# Designing a Minibinder Against PtsN: A Course Walkthrough

The target is the putative PTS IIA-like nitrogen-regulatory protein PtsN from Verrucomicrobiota; the sequence shown may be one domain of it.

Target sequence: MITIADLLRPDHIALQTRAKDPKSAIDEVAGLLKSVPAVLDFQALLKGVQSSAPCLPEPGGGFALCIPHTRGECVNEMVMSVGRSEAGIVFPNVELPVRYVFCIAVPRALAADYLRIVGLLARVFKDRTSEAELRAATTGTEFVDLLSRREAKL

Starting binder design: SQDREWFLFLYKIVSEIAEDFEGVDKEKSVEMKSQLDKFKKQAGGSKEAINIAYDELIEFLSN

Computed backbone of the complex, before any changes:
């Protein structure tokens, strides 16, 4: 079973992203995966994640998170990166500014692992206490440790 | 209402995976559509019921 710690290493985490628009935000966050060995075709990964980015409101009602994702053979293992924007980014057809962008690429054969990780993110960010702890994180190591603790509770 | 948005988010993700089976494996496609319909029935349900149905989907895909 693939874990958050397997997927989300500190160098896959940008807690102060610079992008100001959706395309640039996805490019910046997906860019963290450019040199990951499991990424067989980075340009295909980038094109795929730009095409689908479902969003979920955070507790408190001021911000949202989005999960740009692609399923296919641009990777041979599941990979994930995340960016956090303090100001938030306005995405098309999303009423709230987006604070978190989780970029996921996954082989079609790993659908169960993909759903488990997406479900974990949705559960963590629906819980007000968990969301507040993640927002307060200042390092990638702290961020992944917090997610891993919530994963263990599921 | 918050549970509805949370459900719709998960439903979109699951629906995309269900589409992957179309034209590839007819038996798995039928079973996946059945599992998707079961999950969809939880749209008005509690967070706990939604989580149980979602976890059953994951178990189905793990086998």
């Amino acid at each position: 079973m693939i874990t958050i710690a397997d997927l989300l290493r500190p160098d896959h985490i940008a807690l102060q992203t610079r992008a100001k628009d959706p395309k640039s935000a996805i490019d910046e966050v997906a860019g963290l995966l450019k040199s990951v060995p499991a990424v067989l075709d980075f340009q295909a990964l980038l094109k795929g994640v730009q095409s689908s980015a479902p969003c979920l409101p955070e507790p408190g009602g001021g911000f949202a998170l989005c999960i740009p994702h692609t399923r296919g053979e641009c990777v041979n293992e599941m990979v994930m990166s995340v960016g956090r924007s303090e100001a938030g980014i306005v995405f098309p057809n999303v009423e709230l500014p987006v604070r978190y962008v989780f970029c996921i690429a996954v082989p079609r054969a790993l659908a169960a692992d993909y759903l488990r990780i997406v479900g974990l993110l949705a559960r963590v960010f629906k819980d007000r206490t968990s969301e507040a702890e993640l927002r307060a994180a200042t390092t990638g190591t702290e961020f992944v440790d917090l997610l891993s603790r919530r994963e263990a509770k599921l | 209402s918050q549970d509805r948005e949370w459900f719709l988010f998960l439903y979109k993700i699951v629906s995309e995976i269900a589409e992957d089976f179309e034209g590839v494996d007819k038996e798995k496609s039928v079973e996946m559509k059945s599992q998707l319909d079961k999950f969809k029935k939880q749209a008005g349900g509690s967070k706990e019921a939604i989580n149980i149905a979602y976890d059953e989907l994951i178990e189905f895909l793990s086998n």

Every structure and every change in binding described here is a computer model's prediction; none of it has been observed in an experiment.

## I to V at 17, K to F at 47, N to F at 51

The starting design is the first incumbent. I17, on the binder's first helix, rests against the target's R71, A111, Y114 and L115. On the third helix, K47 lies along the target's K126 and N51 against its R123. The candidate trims the first side chain and makes the other two aromatic.

Together, these mutations likely make the binder a tighter one than the incumbent. V17 keeps A111, Y114 and L115 but lets go of R71. F47 stays on K126, while F51 reaches G119 and A122 as well as R123. The added nonpolar surface may help, but the three mutations arrive together and none can be credited alone. All three are carried forward.

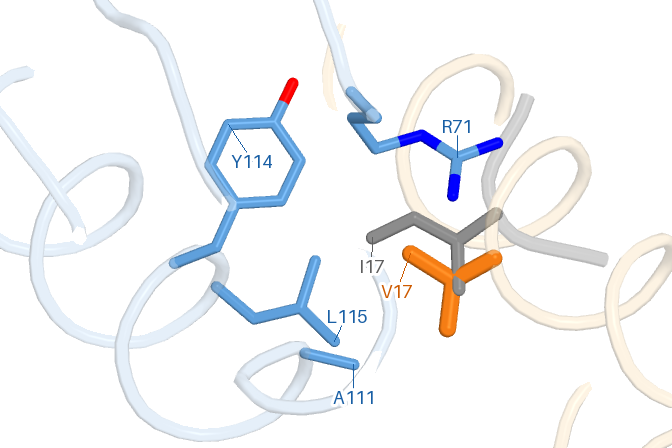
I to V at position 17, with the target's R71, A111, Y114 and L115; the old side chain is gray, the new one orange and the target's residues blue. Each close-up shows one of several predicted models, with close polar atoms joined by dashes; some don't hold up in repeat predictions, and the text doesn't count them.

## F to S at 51

This candidate changes one residue of the new incumbent. F51, on the third helix, covers the target's G119, A122 and R123. Serine is small and polar, with no ring to spread over them.

In the event of F to S at position 51, affinity for the target will probably stay put. S51 only grazes R123, and elsewhere W6 loses L65 and V17 loses A111. The contacts alone would suggest a cost, so they don't explain this result. What it does suggest is that the aromatic ring at 51 is not essential. The incumbent keeps F51.

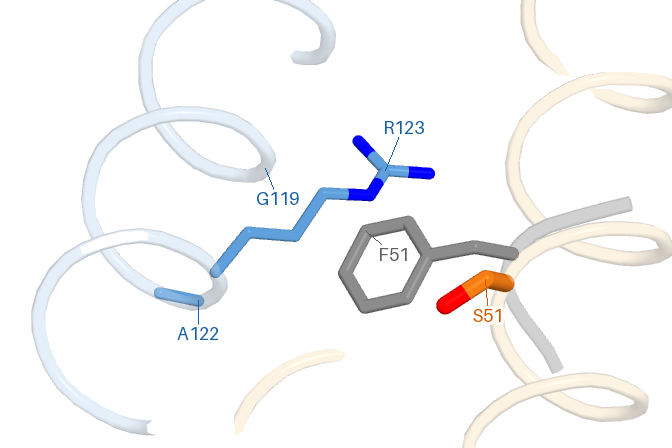
F to S at position 51, with the target's G119, A122 and R123.

## V to D at 17, F to D at 51, D to N at 55

V17 sits against the target's A111, Y114 and L115, and F51 against G119, A122 and R123. D55, also on the third helix, forms a salt bridge with the target's R123. Two mutations introduce a negative charge and the third removes one.

With these three mutations, the binder may well bind the target far less avidly than the incumbent. D17 gains a salt bridge with R71 but loses its three former neighbors. D51 takes up a salt bridge with R123, while N55 has no steady contact. A likely contributor is the charge placed at 17, where the side chain had mostly nonpolar company, though the other mutations may share the blame. The incumbent stands.

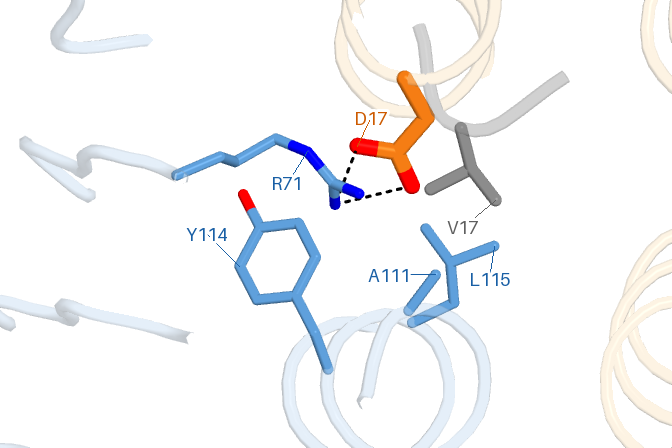
V to D at position 17, with the target's R71, A111, Y114 and L115.

## D to N at 3, F to M at 9, L to H at 61

D3, in the loop before the first helix, lightly touches the target's K126. F9, on the first helix, fills a nonpolar area formed by the target's P54, L56, I67 and V118. L61, near the end of the third helix, lies on A112.

This combination likely makes the binder a much looser one than the incumbent. N3 loses its light contact, M9 keeps P54, L56 and V118 but not I67, and H61 touches both A111 and A112. Replacing an aromatic ring with a flexible chain at 9 may weaken the packing there, but the candidate doesn't separate that from the other two mutations. None is kept.

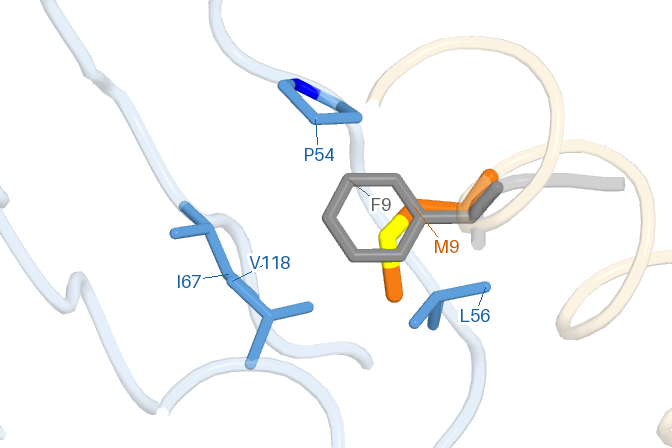
F to M at position 9, with the target's P54, L56, I67 and V118.

## L to I at 57

L57 is on the third helix and makes only a glancing contact with the target's L115. Isoleucine has the same number of carbons and is equally nonpolar, but it branches closer to the backbone.

In the event of L to I at position 57, affinity for the target will probably increase. I57 has the same slight contact with L115, and nothing else at the interface changes. The contacts therefore offer no explanation. Because this mutation stands alone, the predicted gain does belong to it, and I57 joins the incumbent.

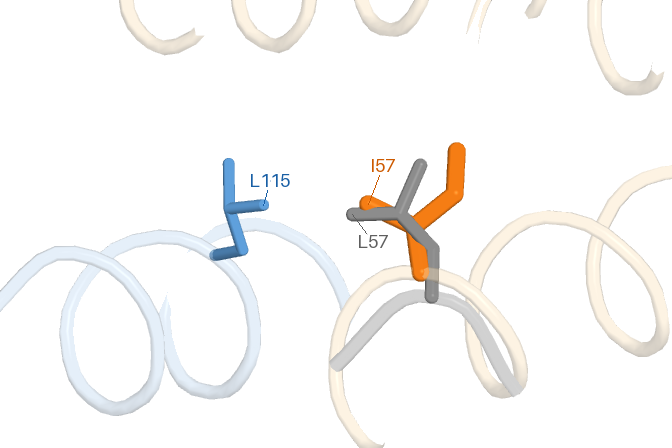
L to I at position 57, with the target's L115.

## V to F at 14, F to W at 51, L to V at 61

V14, on the first helix, touches the target's L115. F51 covers G119, A122 and R123, and L61 lies on A111 and A112. Two side chains grow and one shrinks, and all remain largely nonpolar.

With this set, the binder may well bind the target far less avidly than the incumbent. F14 now only brushes L115, W51 loses A122, and V61 adds L115 to its two alanines. Elsewhere, W6 loses L65 and I13 loses H69. The larger side chains may be hard to accommodate, but the mutations can't be judged separately. The incumbent is unchanged.

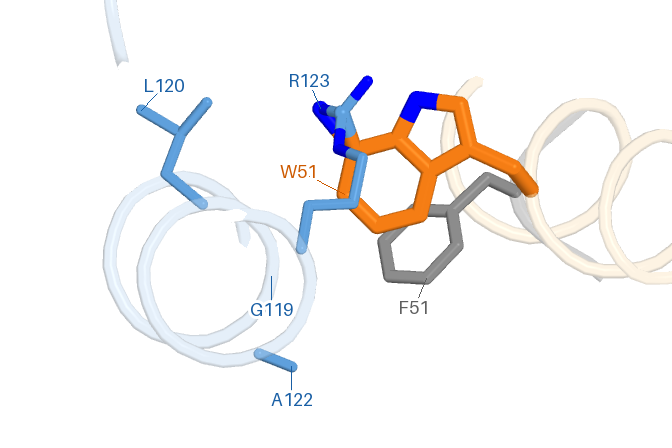
F to W at position 51, with the target's G119, L120, A122 and R123.

## E to T at 5, I to R at 13, E to D at 16

All three positions are on the first helix. E5 lies against the target's P57, and I13 against H69 and Y114. E16 hydrogen-bonds to H69 through its side chain and to R71 through its backbone.

Relative to the incumbent, this candidate is likely neither tighter nor looser. T5 stays on P57. R13 hydrogen-bonds to Y114 and also touches V118. D16 keeps the backbone bond to R71 but loses the one to H69. Arginine's long side chain may make up for the lost isoleucine contacts, though gains and losses could also be cancelling across the set. The incumbent keeps E5, I13 and E16.

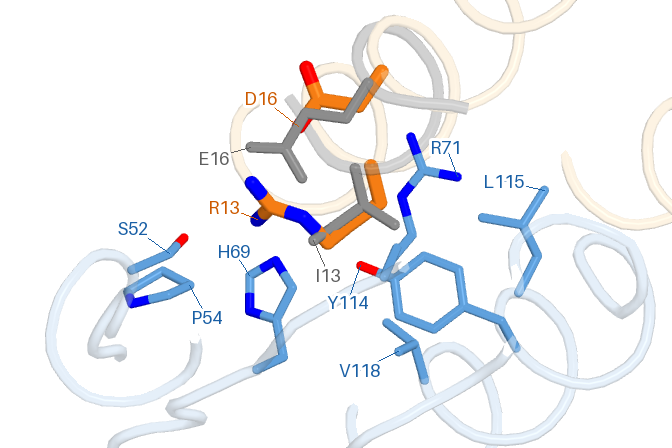
I to R at position 13 and E to D at position 16, with the target's S52, P54, H69, R71, Y114, L115 and V118.

## E to K at 5, L to R at 10, I to E at 58

E5 touches the target's P57, and L10, also on the first helix, grazes V118. I58, on the third helix, packs against L115 and R116. Each mutation changes the charge at its position.

In the event of these three mutations, affinity for the target will probably decrease by a wide margin. K5 stays on P57. R10 reaches A122 but sits near the target's R123, which has the same charge. E58 hydrogen-bonds to the backbone of R116 and loses L115. Repulsion between R10 and R123 is one plausible cost, with the share of each mutation unknown. The candidate is set aside.

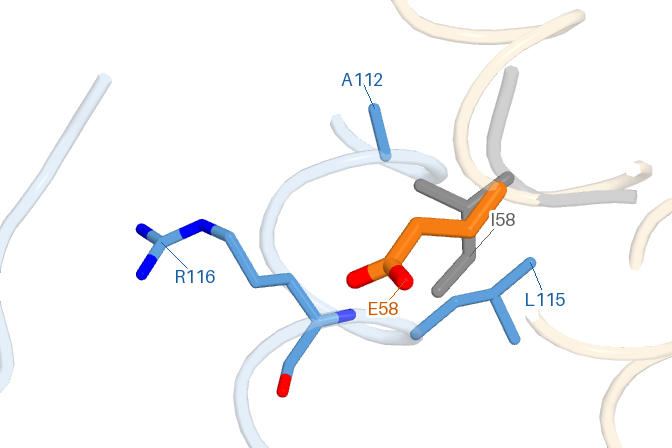
I to E at position 58, with the target's A112, L115 and R116.

## Q to A at 2, W to F at 6, L to I at 61

Q2, in the opening loop, has a side chain that hydrogen-bonds to the backbone of the target's P57. W6, on the first helix, covers L56, L65 and A122. L61 rests on A111 and A112.

With these mutations, the binder may well bind the target just as before. A2 has no steady contact. F6 holds L56 and A122 and trades L65 for K126, while I61 keeps only A112. D3 also gains a salt bridge with K126. Phenylalanine is smaller than tryptophan but still aromatic and nonpolar, which may be why the change at 6 is tolerated within this set. The incumbent keeps Q2, W6 and L61.

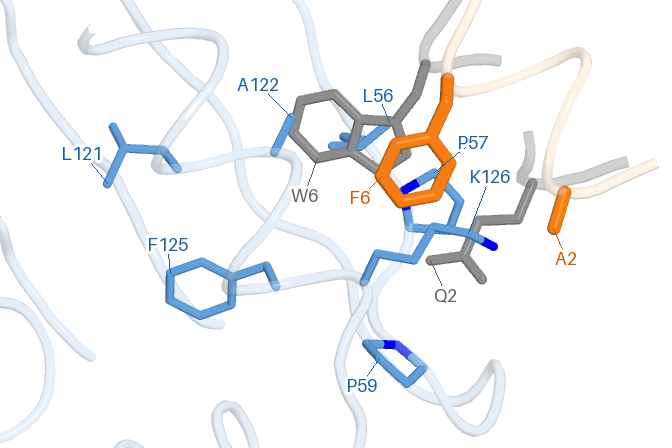
W to F at position 6 and Q to A at position 2, with the target's L56, P57, P59, L121, A122, F125 and K126.

## I to L at 13, F to Y at 51, I to N at 57

I13 packs against the target's H69 and Y114, F51 against G119, A122 and R123, and I57 barely meets L115. The first mutation is a close nonpolar swap, the second adds a hydroxyl group, and the third brings in a polar side chain.

This candidate is likely a much looser binder than the incumbent. L13 moves to V118 and gives up both earlier partners, Y51 loses A122, and N57 has no steady contact. D55, though not mutated, loses its salt bridge with R123. That lost charge pairing may be part of the cost, but no one mutation can be held responsible. The incumbent stays.

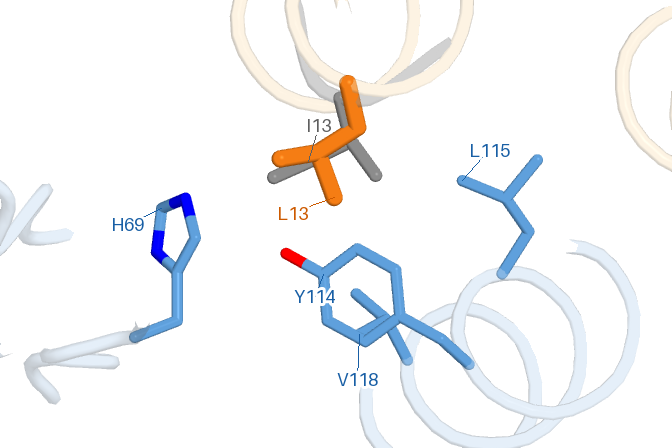
I to L at position 13, with the target's H69, Y114, L115 and V118.

## K to P at 12, F to L at 51, Y to R at 54

K12, on the first helix, lightly touches the target's S52 and H69. F51 covers G119, A122 and R123. Y54, one turn further along the third helix, packs on L115 and G119, and its side chain hydrogen-bonds to the backbone of L115.

In the event of this triple change, affinity for the target will probably drop sharply. P12 has no steady contact, and L51 only grazes R123. R54 keeps its hydrogen bond and its packing on L115 but loses G119 and comes near R123. Two positive charges so close together probably work against binding, though the proline and leucine may matter too. Nothing is carried forward.

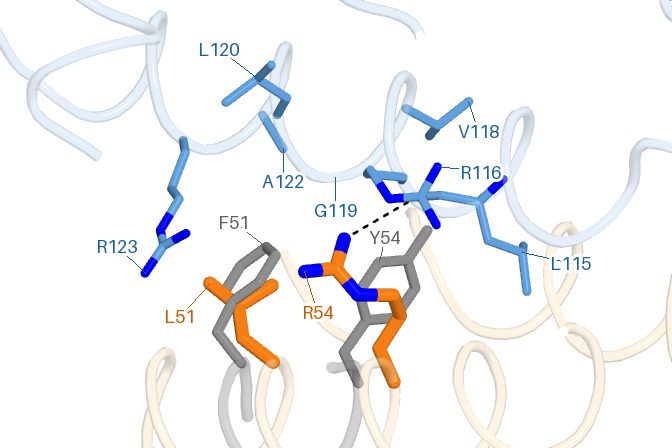
Y to R at position 54 and F to L at position 51, with the target's L115, R116, V118, G119, L120, A122 and R123.

## E to M at 5, I to N at 13, I to Q at 58

E5 sits on the target's P57, I13 on H69 and Y114, and I58 on L115 and R116. Here a charged residue becomes nonpolar, and two nonpolar residues become polar.

With these mutations, the binder may well bind the target far less avidly than the incumbent. M5 remains on P57. N13 hydrogen-bonds to Y114 but loses H69, and Q58 keeps R116 but loses L115. Putting a polar side chain where I58 met a leucine is a plausible source of the loss, though it is not isolated here. The incumbent keeps all three original residues.

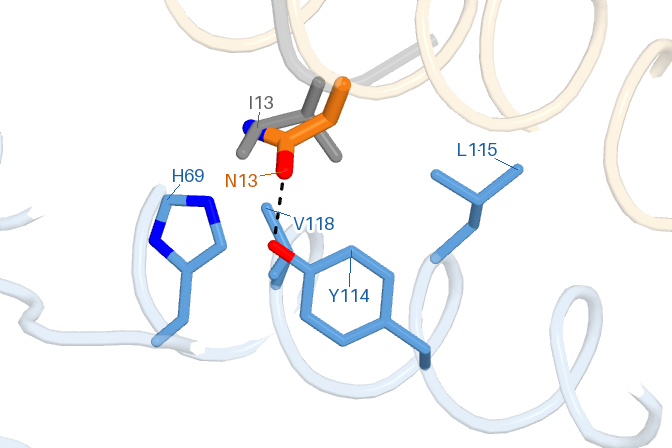
I to N at position 13, with the target's H69, Y114, L115 and V118.

## L to W at 61

L61, near the end of the third helix, packs on the target's A111 and A112. Tryptophan is also nonpolar, but much bulkier.

Alone, L to W at position 61 likely makes the binder a much looser one than the incumbent. W61 still touches both alanines, while V14 on the first helix loses L115. The likely problem is size, since the mutation keeps the nonpolar character and the direct contacts. L61 stays.

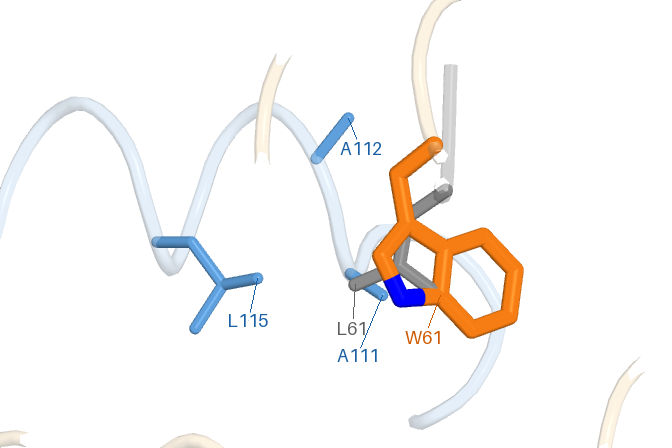
L to W at position 61, with the target's A111, A112 and L115.

## W to L at 6, D to E at 20, V to E at 24

W6 covers the target's L56, L65 and A122. D20, toward the end of the first helix, forms salt bridges with R71 and R108 and packs on R108. V24, in the loop that follows, has no steady contact with the target.

In the event of these three mutations, affinity for the target will probably increase. L6 keeps only L56, E20 preserves both salt bridges, and E24 still touches nothing. Elsewhere, D3 gains a salt bridge with K126, F9 gains C55 and K12 gains P54, while I13 loses H69. The new charge pairing at D3 may contribute, but the gain can't be assigned to any one mutation. All three enter the incumbent.

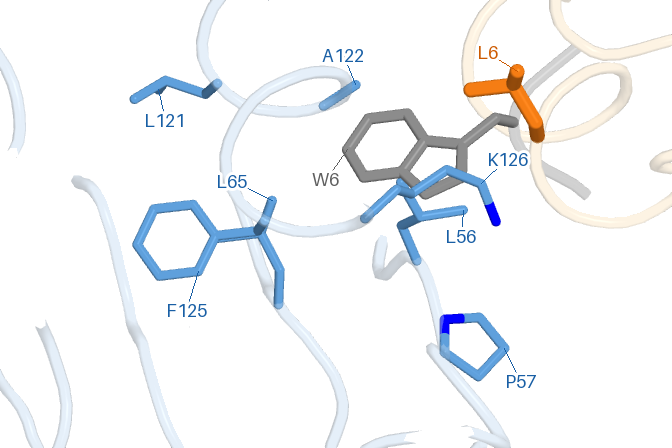
W to L at position 6, with the target's L56, P57, L65, L121, A122, F125 and K126.

## I to Q at 13, I to V at 58, S to G at 62

In the current incumbent, I13 rests on the target's Y114 and V118, and I58 on L115 and R116. S62, near the end of the third helix, just brushes A112.

With this set, the binder may well bind the target less avidly than the incumbent. Q13 hydrogen-bonds to Y114 and touches P54 but loses V118. V58 keeps both partners, and G62 makes only slight contacts. E16 loses its hydrogen bonds to S52 and H69. Polarity at 13 may be a cost, but arginine there was tolerated in an earlier set, so the doubt is real. The incumbent remains.

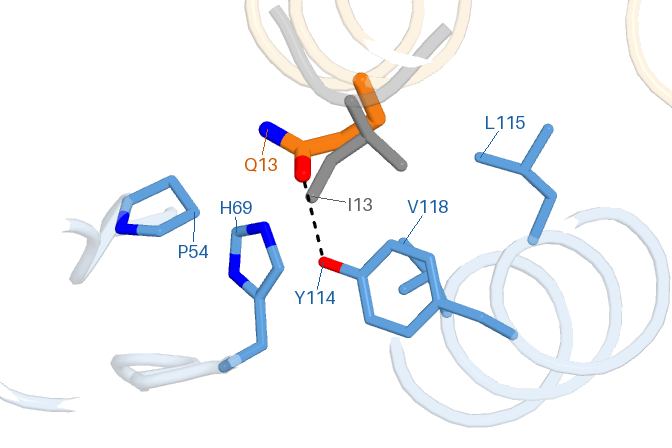
I to Q at position 13, with the target's P54, H69, Y114, L115 and V118.

## E to N at 5

E5, near the start of the first helix, packs on the target's P57. Asparagine is shorter and carries no charge.

On its own, E to N at position 5 likely makes the binder neither tighter nor looser than the incumbent. N5 still packs on P57, and the only other change is that L61 loses L115. Since P57 has no charge to pair with, the glutamate's charge may count for little here. The incumbent keeps E5.

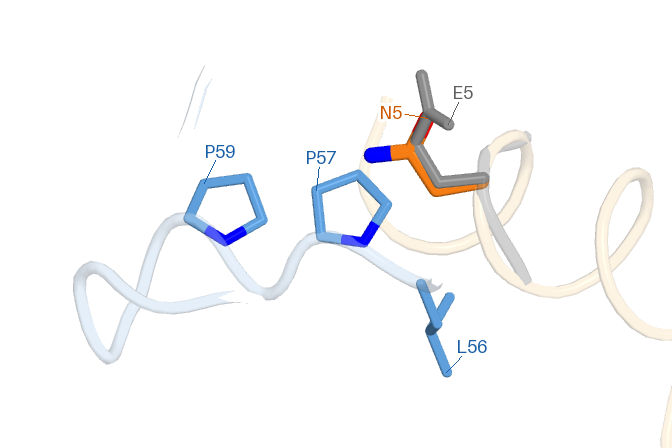
E to N at position 5, with the target's L56, P57 and P59.

## E to A at 27

E27 is on the short second helix, with no steady contact with the target. Alanine removes both its charge and most of its side chain.

In the event of E to A at position 27, affinity for the target will probably stay put. A27 has no steady contact either, and the rest of the interface is unchanged. A side chain this far from the target has little direct way to affect binding. E27 remains.

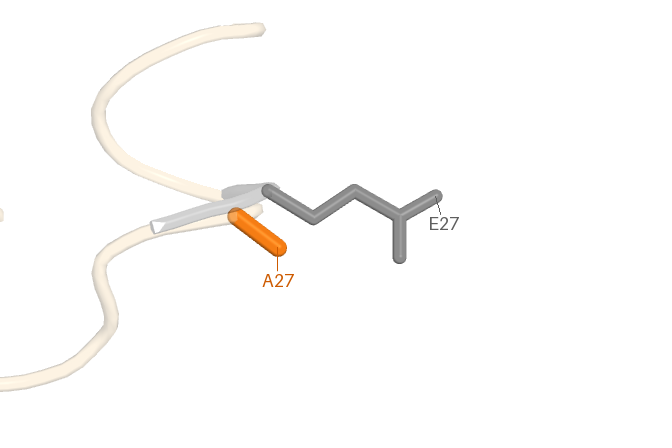
E to A at position 27, with no target residue close enough to be drawn.

## The final design

The best design overall is the incumbent that took in L6, E20 and E24, on top of V17, F47, F51 and I57. It is predicted to bind far better than the starting design.

Final design: SQDRELFLFLYKIVSEVAEEFEGEDKEKSVEMKSQLDKFKKQAGGSFEAIFIAYDEIIEFLSN

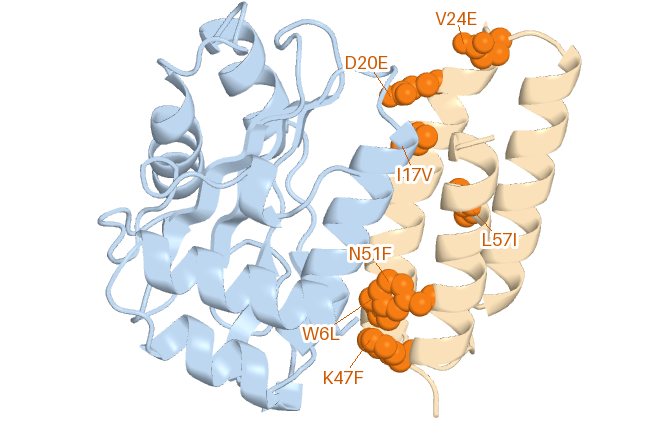
The whole final complex, with the target in pale blue, the binder in pale orange and the side chains that differ from the start as orange spheres.

## What this target wants from a binder

The predictions favor a first helix with a nonpolar face and acidic residues near its far end. F9 sits among P54, C55, L56, I67 and V118, and the one set that replaces it fares much worse. Position 6 accepts leucine or phenylalanine as well as tryptophan, at least in combination. Position 17 suits valine, while aspartate there appears only in a much weaker set. At 20, an acid of either length pairs with R71 and R108. Position 13 is harder to read: leucine, asparagine and glutamine all appear in weaker sets, yet arginine does not.

On the third helix, the model favors Y54 on L115 and G119, D55 paired with R123, and isoleucine at 58 against L115 and R116. Polar or charged replacements at 58 occur only in much weaker sets. Leucine suits 61, where tryptophan alone is costly. Isoleucine at 57 helps on its own, for reasons the contacts don't show. Phenylalanine at 51 can give way to serine without predicted loss, so its contacts shouldn't be overvalued.

The main things to avoid are added positive charge near R123, acidic side chains in the nonpolar patch around A111 and L115, and excess bulk at 61. Positions 5 and 27 look more forgiving, since single mutations there change little. Much of this advice rests on mutations made together, so it is best treated as a set of hypotheses to test one residue at a time.